Interviewer: The target is a chemotaxis phosphatase CheX-like domain-containing protein from Dethiosulfatarculus sandiegensis: MYFMVPEEMPDLLDERGDDFKGSWFQSNLSANRDSITIKIWAWGPAELARILSANILSCEPEEVEDSDMMDAYGEMLNIVVGSVLTAIDPKGEWQMGLPDSSHVPAEDLGPAFAQAQEHLFYDLEEYPFICGWRLHRK

The starting binder is a 113-residue nanobody: DVQLVESGGGLVQPGGSLRLSCAASESLYNLGPMAWYRQGPGEQRELVAVILISGSARYADSVKGRFTISRDNAKNMVYLLMSNLRPEDTAVYYCNRPHAEPWGQGTQVTVSS

Where does it sit?

Designer: On a largely helical surface. With each chain numbered sequentially, the binder's CDR2 loop faces the target's acidic D68, D71 and E75, while CDR3 meets target N55, I56 and S58. In CDR1, P33 rests against target I56 and E75. All structures and outcomes here are computed predictions, untested by experiment.

Interviewer: What does the swap S27P do?

Designer: Binder S27, in CDR1, has no steady contact with the target. Proline is predicted to be harmful, and the design has no reliable pose. It may restrict the loop's shape, but the contacts don't explain the result.

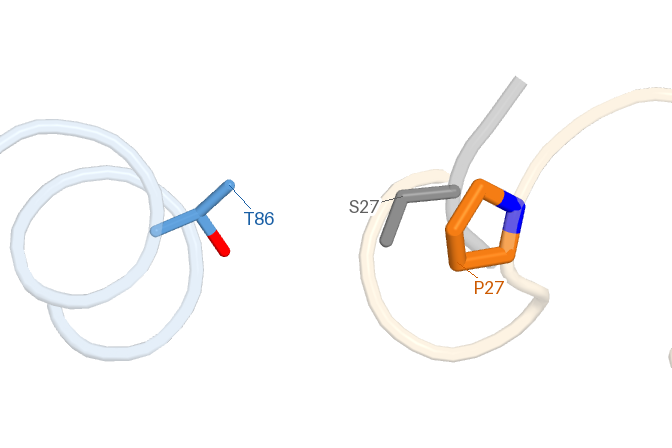
S27P near target T86, with the old side chain gray, the new one orange and target residues blue. Throughout, dashed lines are the polar contacts of just the one model drawn; some don't hold up in repeat predictions, and the text doesn't count them.

Interviewer: And L52R, in CDR2?

Designer: The leucine lies against target D71 and E75. With arginine, computed binding goes up, so this design becomes the parent, the one further swaps build on. R52 keeps those contacts, reaches target I56, forms salt bridges with D68 and E75, and hydrogen-bonds to the D68 backbone. Binder V50 also meets target L57, and binder S54 hydrogen-bonds to target D71. A long, positive side chain probably suits this acidic patch better than a hydrocarbon.

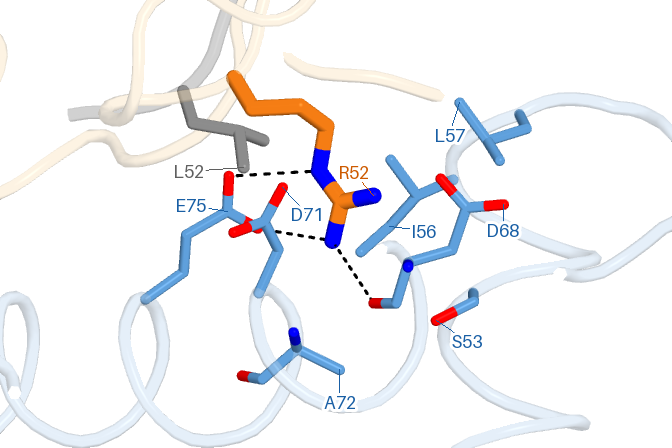
L52R among target I56, D68, D71 and E75.

Interviewer: What about R58Y in the same loop?

Designer: Binder R58 leans on target L57 and forms a salt bridge with D68. The modelled interface deteriorates sharply. No convincing pose emerges, plausibly because tyrosine cannot replace the charge pairing.

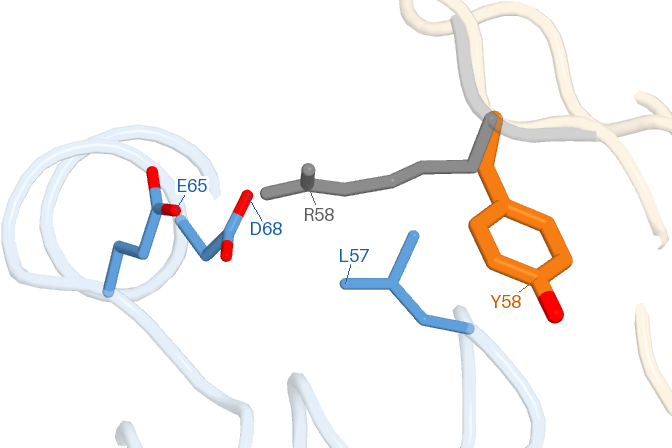
R58Y laid onto the parent's pose, with target L57, E65 and D68.

Interviewer: How does G32W fare?

Designer: This CDR1 glycine only grazes target I79. The predicted effect is negative, and the binder's placement becomes uncertain. Tryptophan may be too bulky here, or the loop may need glycine's flexibility.

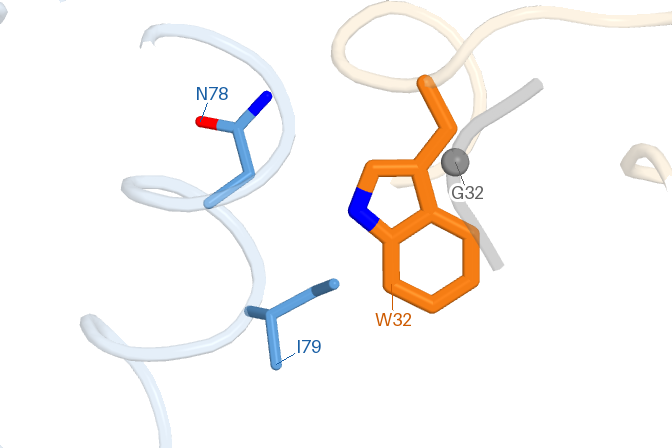
G32W beside target N78 and I79.

Interviewer: What happens with R52H?

Designer: The parent's arginine bridges target D68 and E75 and touches I56 and D71. The modelled interaction gets weaker. Histidine hydrogen-bonds to D68 and E75 and lies against D71 and E75, while binder R58 picks up target E65. But position 52 loses its salt bridges and the I56 contact, probably because histidine is shorter and mostly neutral.

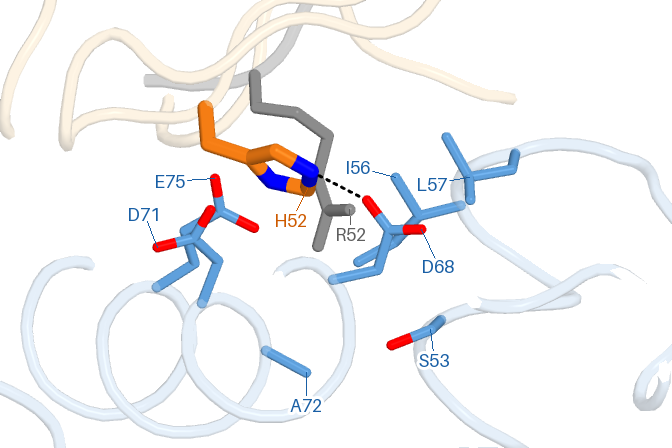
R52H with target I56, D68, D71 and E75.

Interviewer: And next door, I53E?

Designer: Binder I53 sits against target E75 and N78, and its backbone hydrogen-bonds to E75. Computed binding goes down steeply, leaving no dependable pose. Glutamate may sacrifice isoleucine's nonpolar packing while also repelling E75.

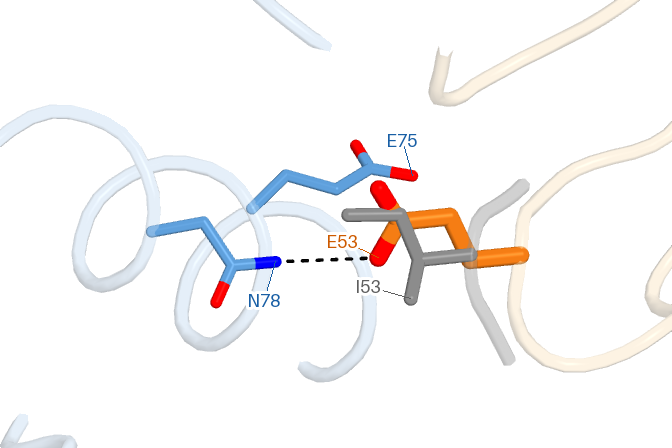
I53E next to target E75 and N78.

Interviewer: In CDR3, what does P98K do?

Designer: Binder P98 rests on target I56. The swap is predicted to be very harmful, and the binder cannot be placed with confidence. Proline likely supplies both a fixed loop shape and a compact nonpolar contact, which flexible, charged lysine would not.

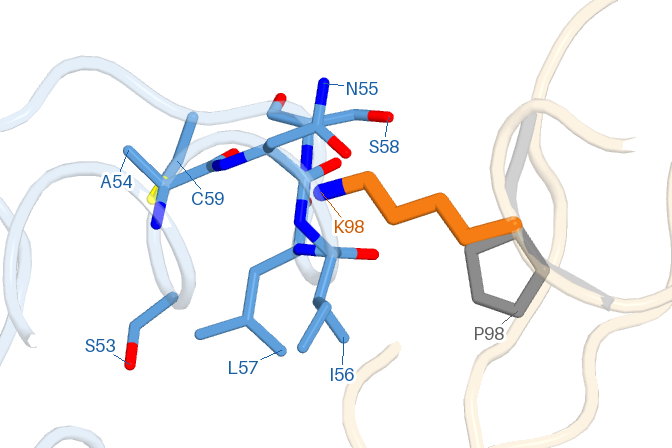
P98K laid onto the parent's pose, with target N55, I56, L57 and S58.

Interviewer: How about S56D?

Designer: Binder S56, in CDR2, just brushes target D71. The modelled interface deteriorates, with no clear pose. The likely trouble is an added negative charge beside the target's acids.

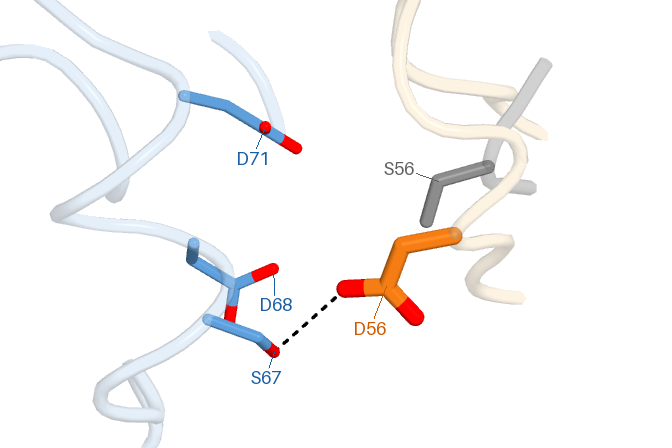
S56D near target S67, D68 and D71.

Interviewer: What comes of H99L?

Designer: Binder H99, in CDR3, touches target N55 and hydrogen-bonds to its backbone. Leucine is predicted to be harmless but no gain, so the parent stays. It keeps the N55 contact without the hydrogen bond. Binder L47 replaces V50 against target L57, and binder R52 loses its contact with target I56 and its bond to the D68 backbone. These shifts may be minor or may offset one another.

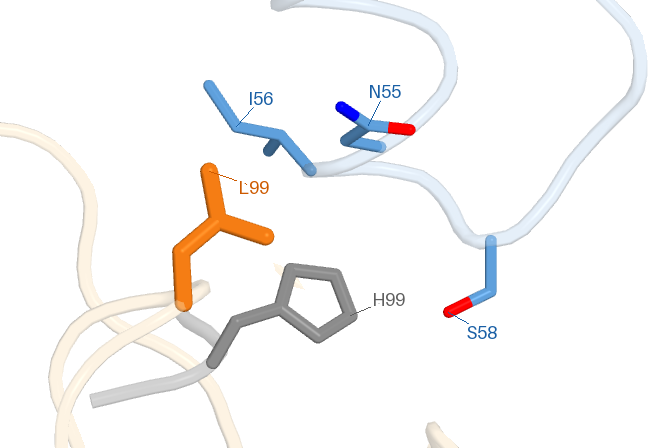
H99L with target N55, I56 and S58.

Interviewer: And R52D?

Designer: That replaces the arginine paired with target D68 and E75. The predicted effect is strongly negative, and no trustworthy pose remains. Short, negative aspartate is presumably repelled by the acids that attract arginine.

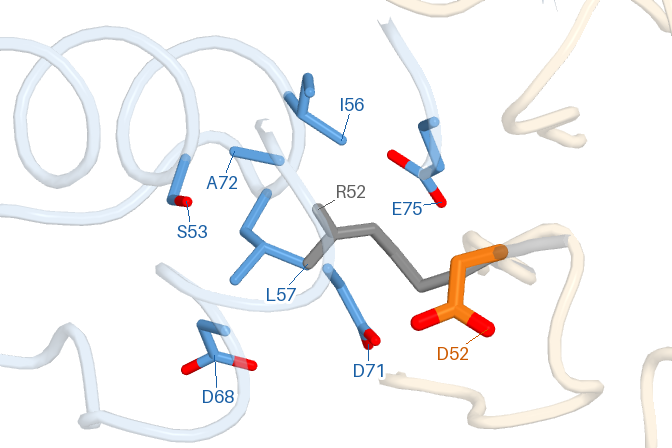
R52D laid onto the parent's pose, among target D68, D71 and E75.

Interviewer: What does H99T show?

Designer: Again the histidine's partner is target N55. Computed binding is about level, and the parent keeps H99. Like leucine, threonine touches N55 without bonding to its backbone, which suggests that this hydrogen bond contributes little.

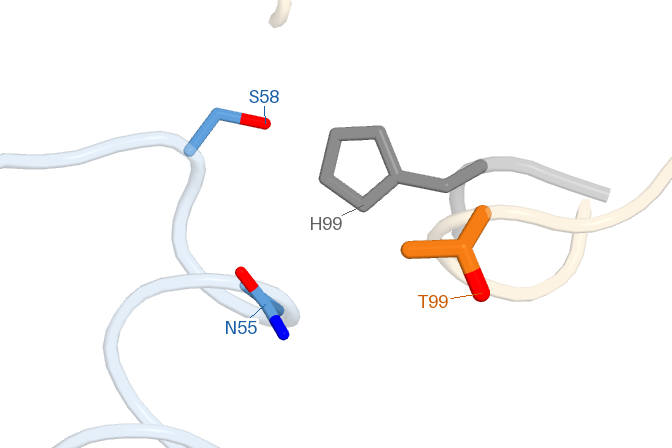
H99T beside target N55 and S58.

Interviewer: What about I53K?

Designer: This replaces the isoleucine lying against target E75 and N78. The modelled interaction gets much weaker, with no settled pose. Lysine might seem a match for E75, but both charges fare badly here. I infer that the position needs isoleucine's branched, nonpolar shape.

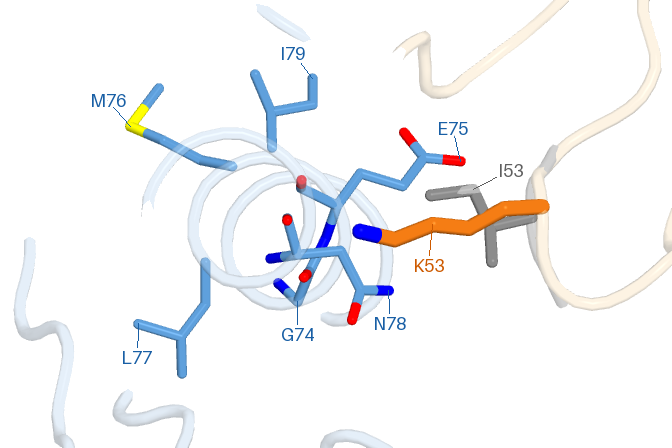
I53K laid onto the parent's pose, with target G74, E75, N78 and I79.

Interviewer: How does R52Q compare with the parent?

Designer: The arginine spans target I56, D68, D71 and E75. Glutamine is predicted to be very harmful, and the pose becomes unreliable. It can donate hydrogen bonds but has no charge. Together with the other swaps here, that points to a need for positive charge and reach, though it doesn't explain why histidine loses less.

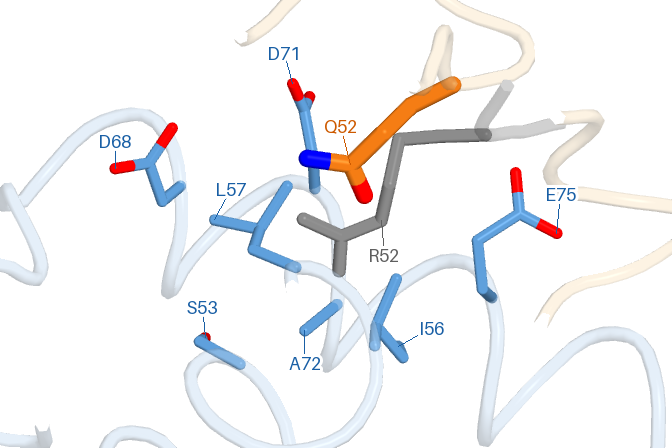
R52Q among target I56, D68, D71 and E75.

Interviewer: In CDR1, what does L28W do?

Designer: Binder L28 makes no lasting contact with the target. The modelled interface improves greatly, and this design, carrying L52R and L28W, becomes the parent. Tryptophan lies across target I79, G82, S83 and T86. Binder L31 now touches target N78 and bonds to it through its own backbone, while binder I53 meets target G74. Small G82 and S83 probably leave a shallow space on the helix that a broad ring can cover.

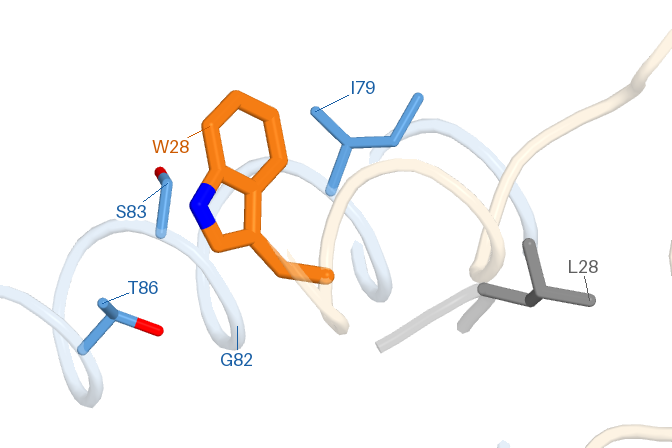
L28W, the old binder laid onto the new pose, with target I79, G82, S83 and T86.

Interviewer: And beside it, S27F?

Designer: Binder S27 still has no steady partner. The predicted effect is positive, so the swap joins the parent. Phenylalanine settles on target G82. Hydrogen bonds appear from binder R52 to target S53 and from binder S56 to target D68, while binder I53 leaves target G74. The ring probably extends the patch covered by W28. The proline swap has a different parent, so the two aren't directly comparable.

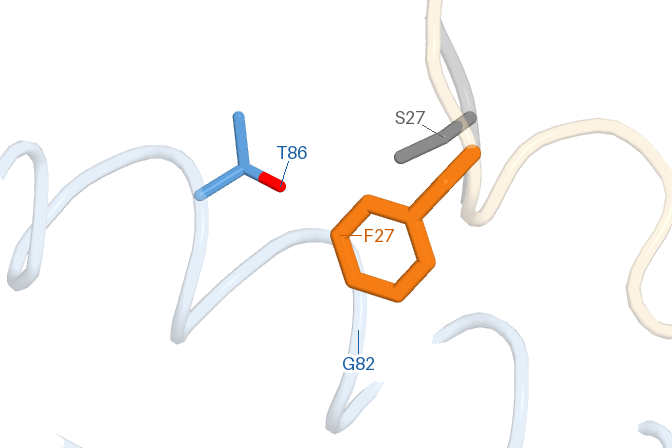
S27F near target G82 and T86.

Interviewer: What happens with R97K?

Designer: In this parent, R97 of CDR3 lies against target I79. Computed binding goes down. Lysine still touches I79, but binder F27 loses target G82. Since the charge is unchanged, arginine's length or flat tip may help keep CDR1 in place.

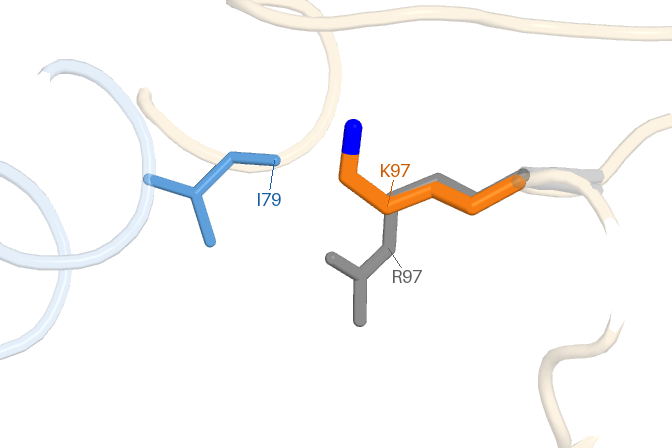
R97K beside target I79.

Interviewer: Which design comes out best overall?

Designer: The one carrying S27F, L28W and L52R. Its predicted binding is far better than the starting design's, and its interface is modelled with confidence. Its sequence is: DVQLVESGGGLVQPGGSLRLSCAASEFWYNLGPMAWYRQGPGEQRELVAVIRISGSARYADSVKGRFTISRDNAKNMVYLLMSNLRPEDTAVYYCNRPHAEPWGQGTQVTVSS

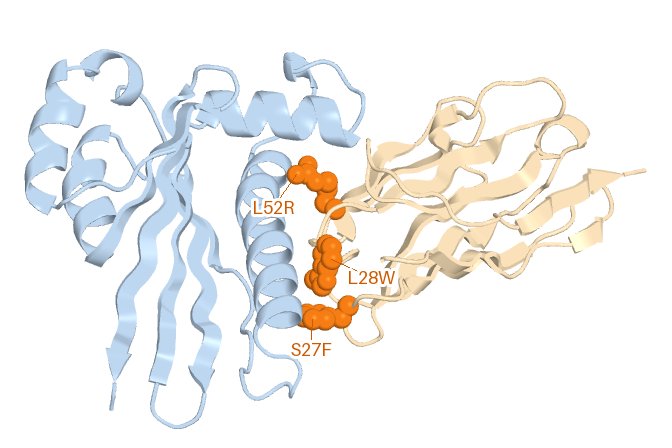
The final complex, target pale blue and binder pale orange, with the side chains from S27F, L28W and L52R as orange spheres.

Interviewer: So what does this target want from a binder?

Designer: The predictions favor positive charge facing target D68, D71 and E75, supplied by binder R52 and R58. They also favor aromatic rings at binder positions 27 and 28, covering the target helix from I79 to T86. They support keeping nonpolar isoleucine at binder 53, proline at 98 against target I56, and arginine at 97 against target I79. Binder position 99 is more forgiving, accepting leucine or threonine.

On the binder, they argue against acids at 52 and 56, shorter polar residues at 52, either charge at 53, tyrosine at 58, lysine at 97 or 98, proline at 27 and tryptophan at 32. Charge and bulk are favored only in particular places: positive charge at 52 but not 53, and tryptophan at 28 but not 32.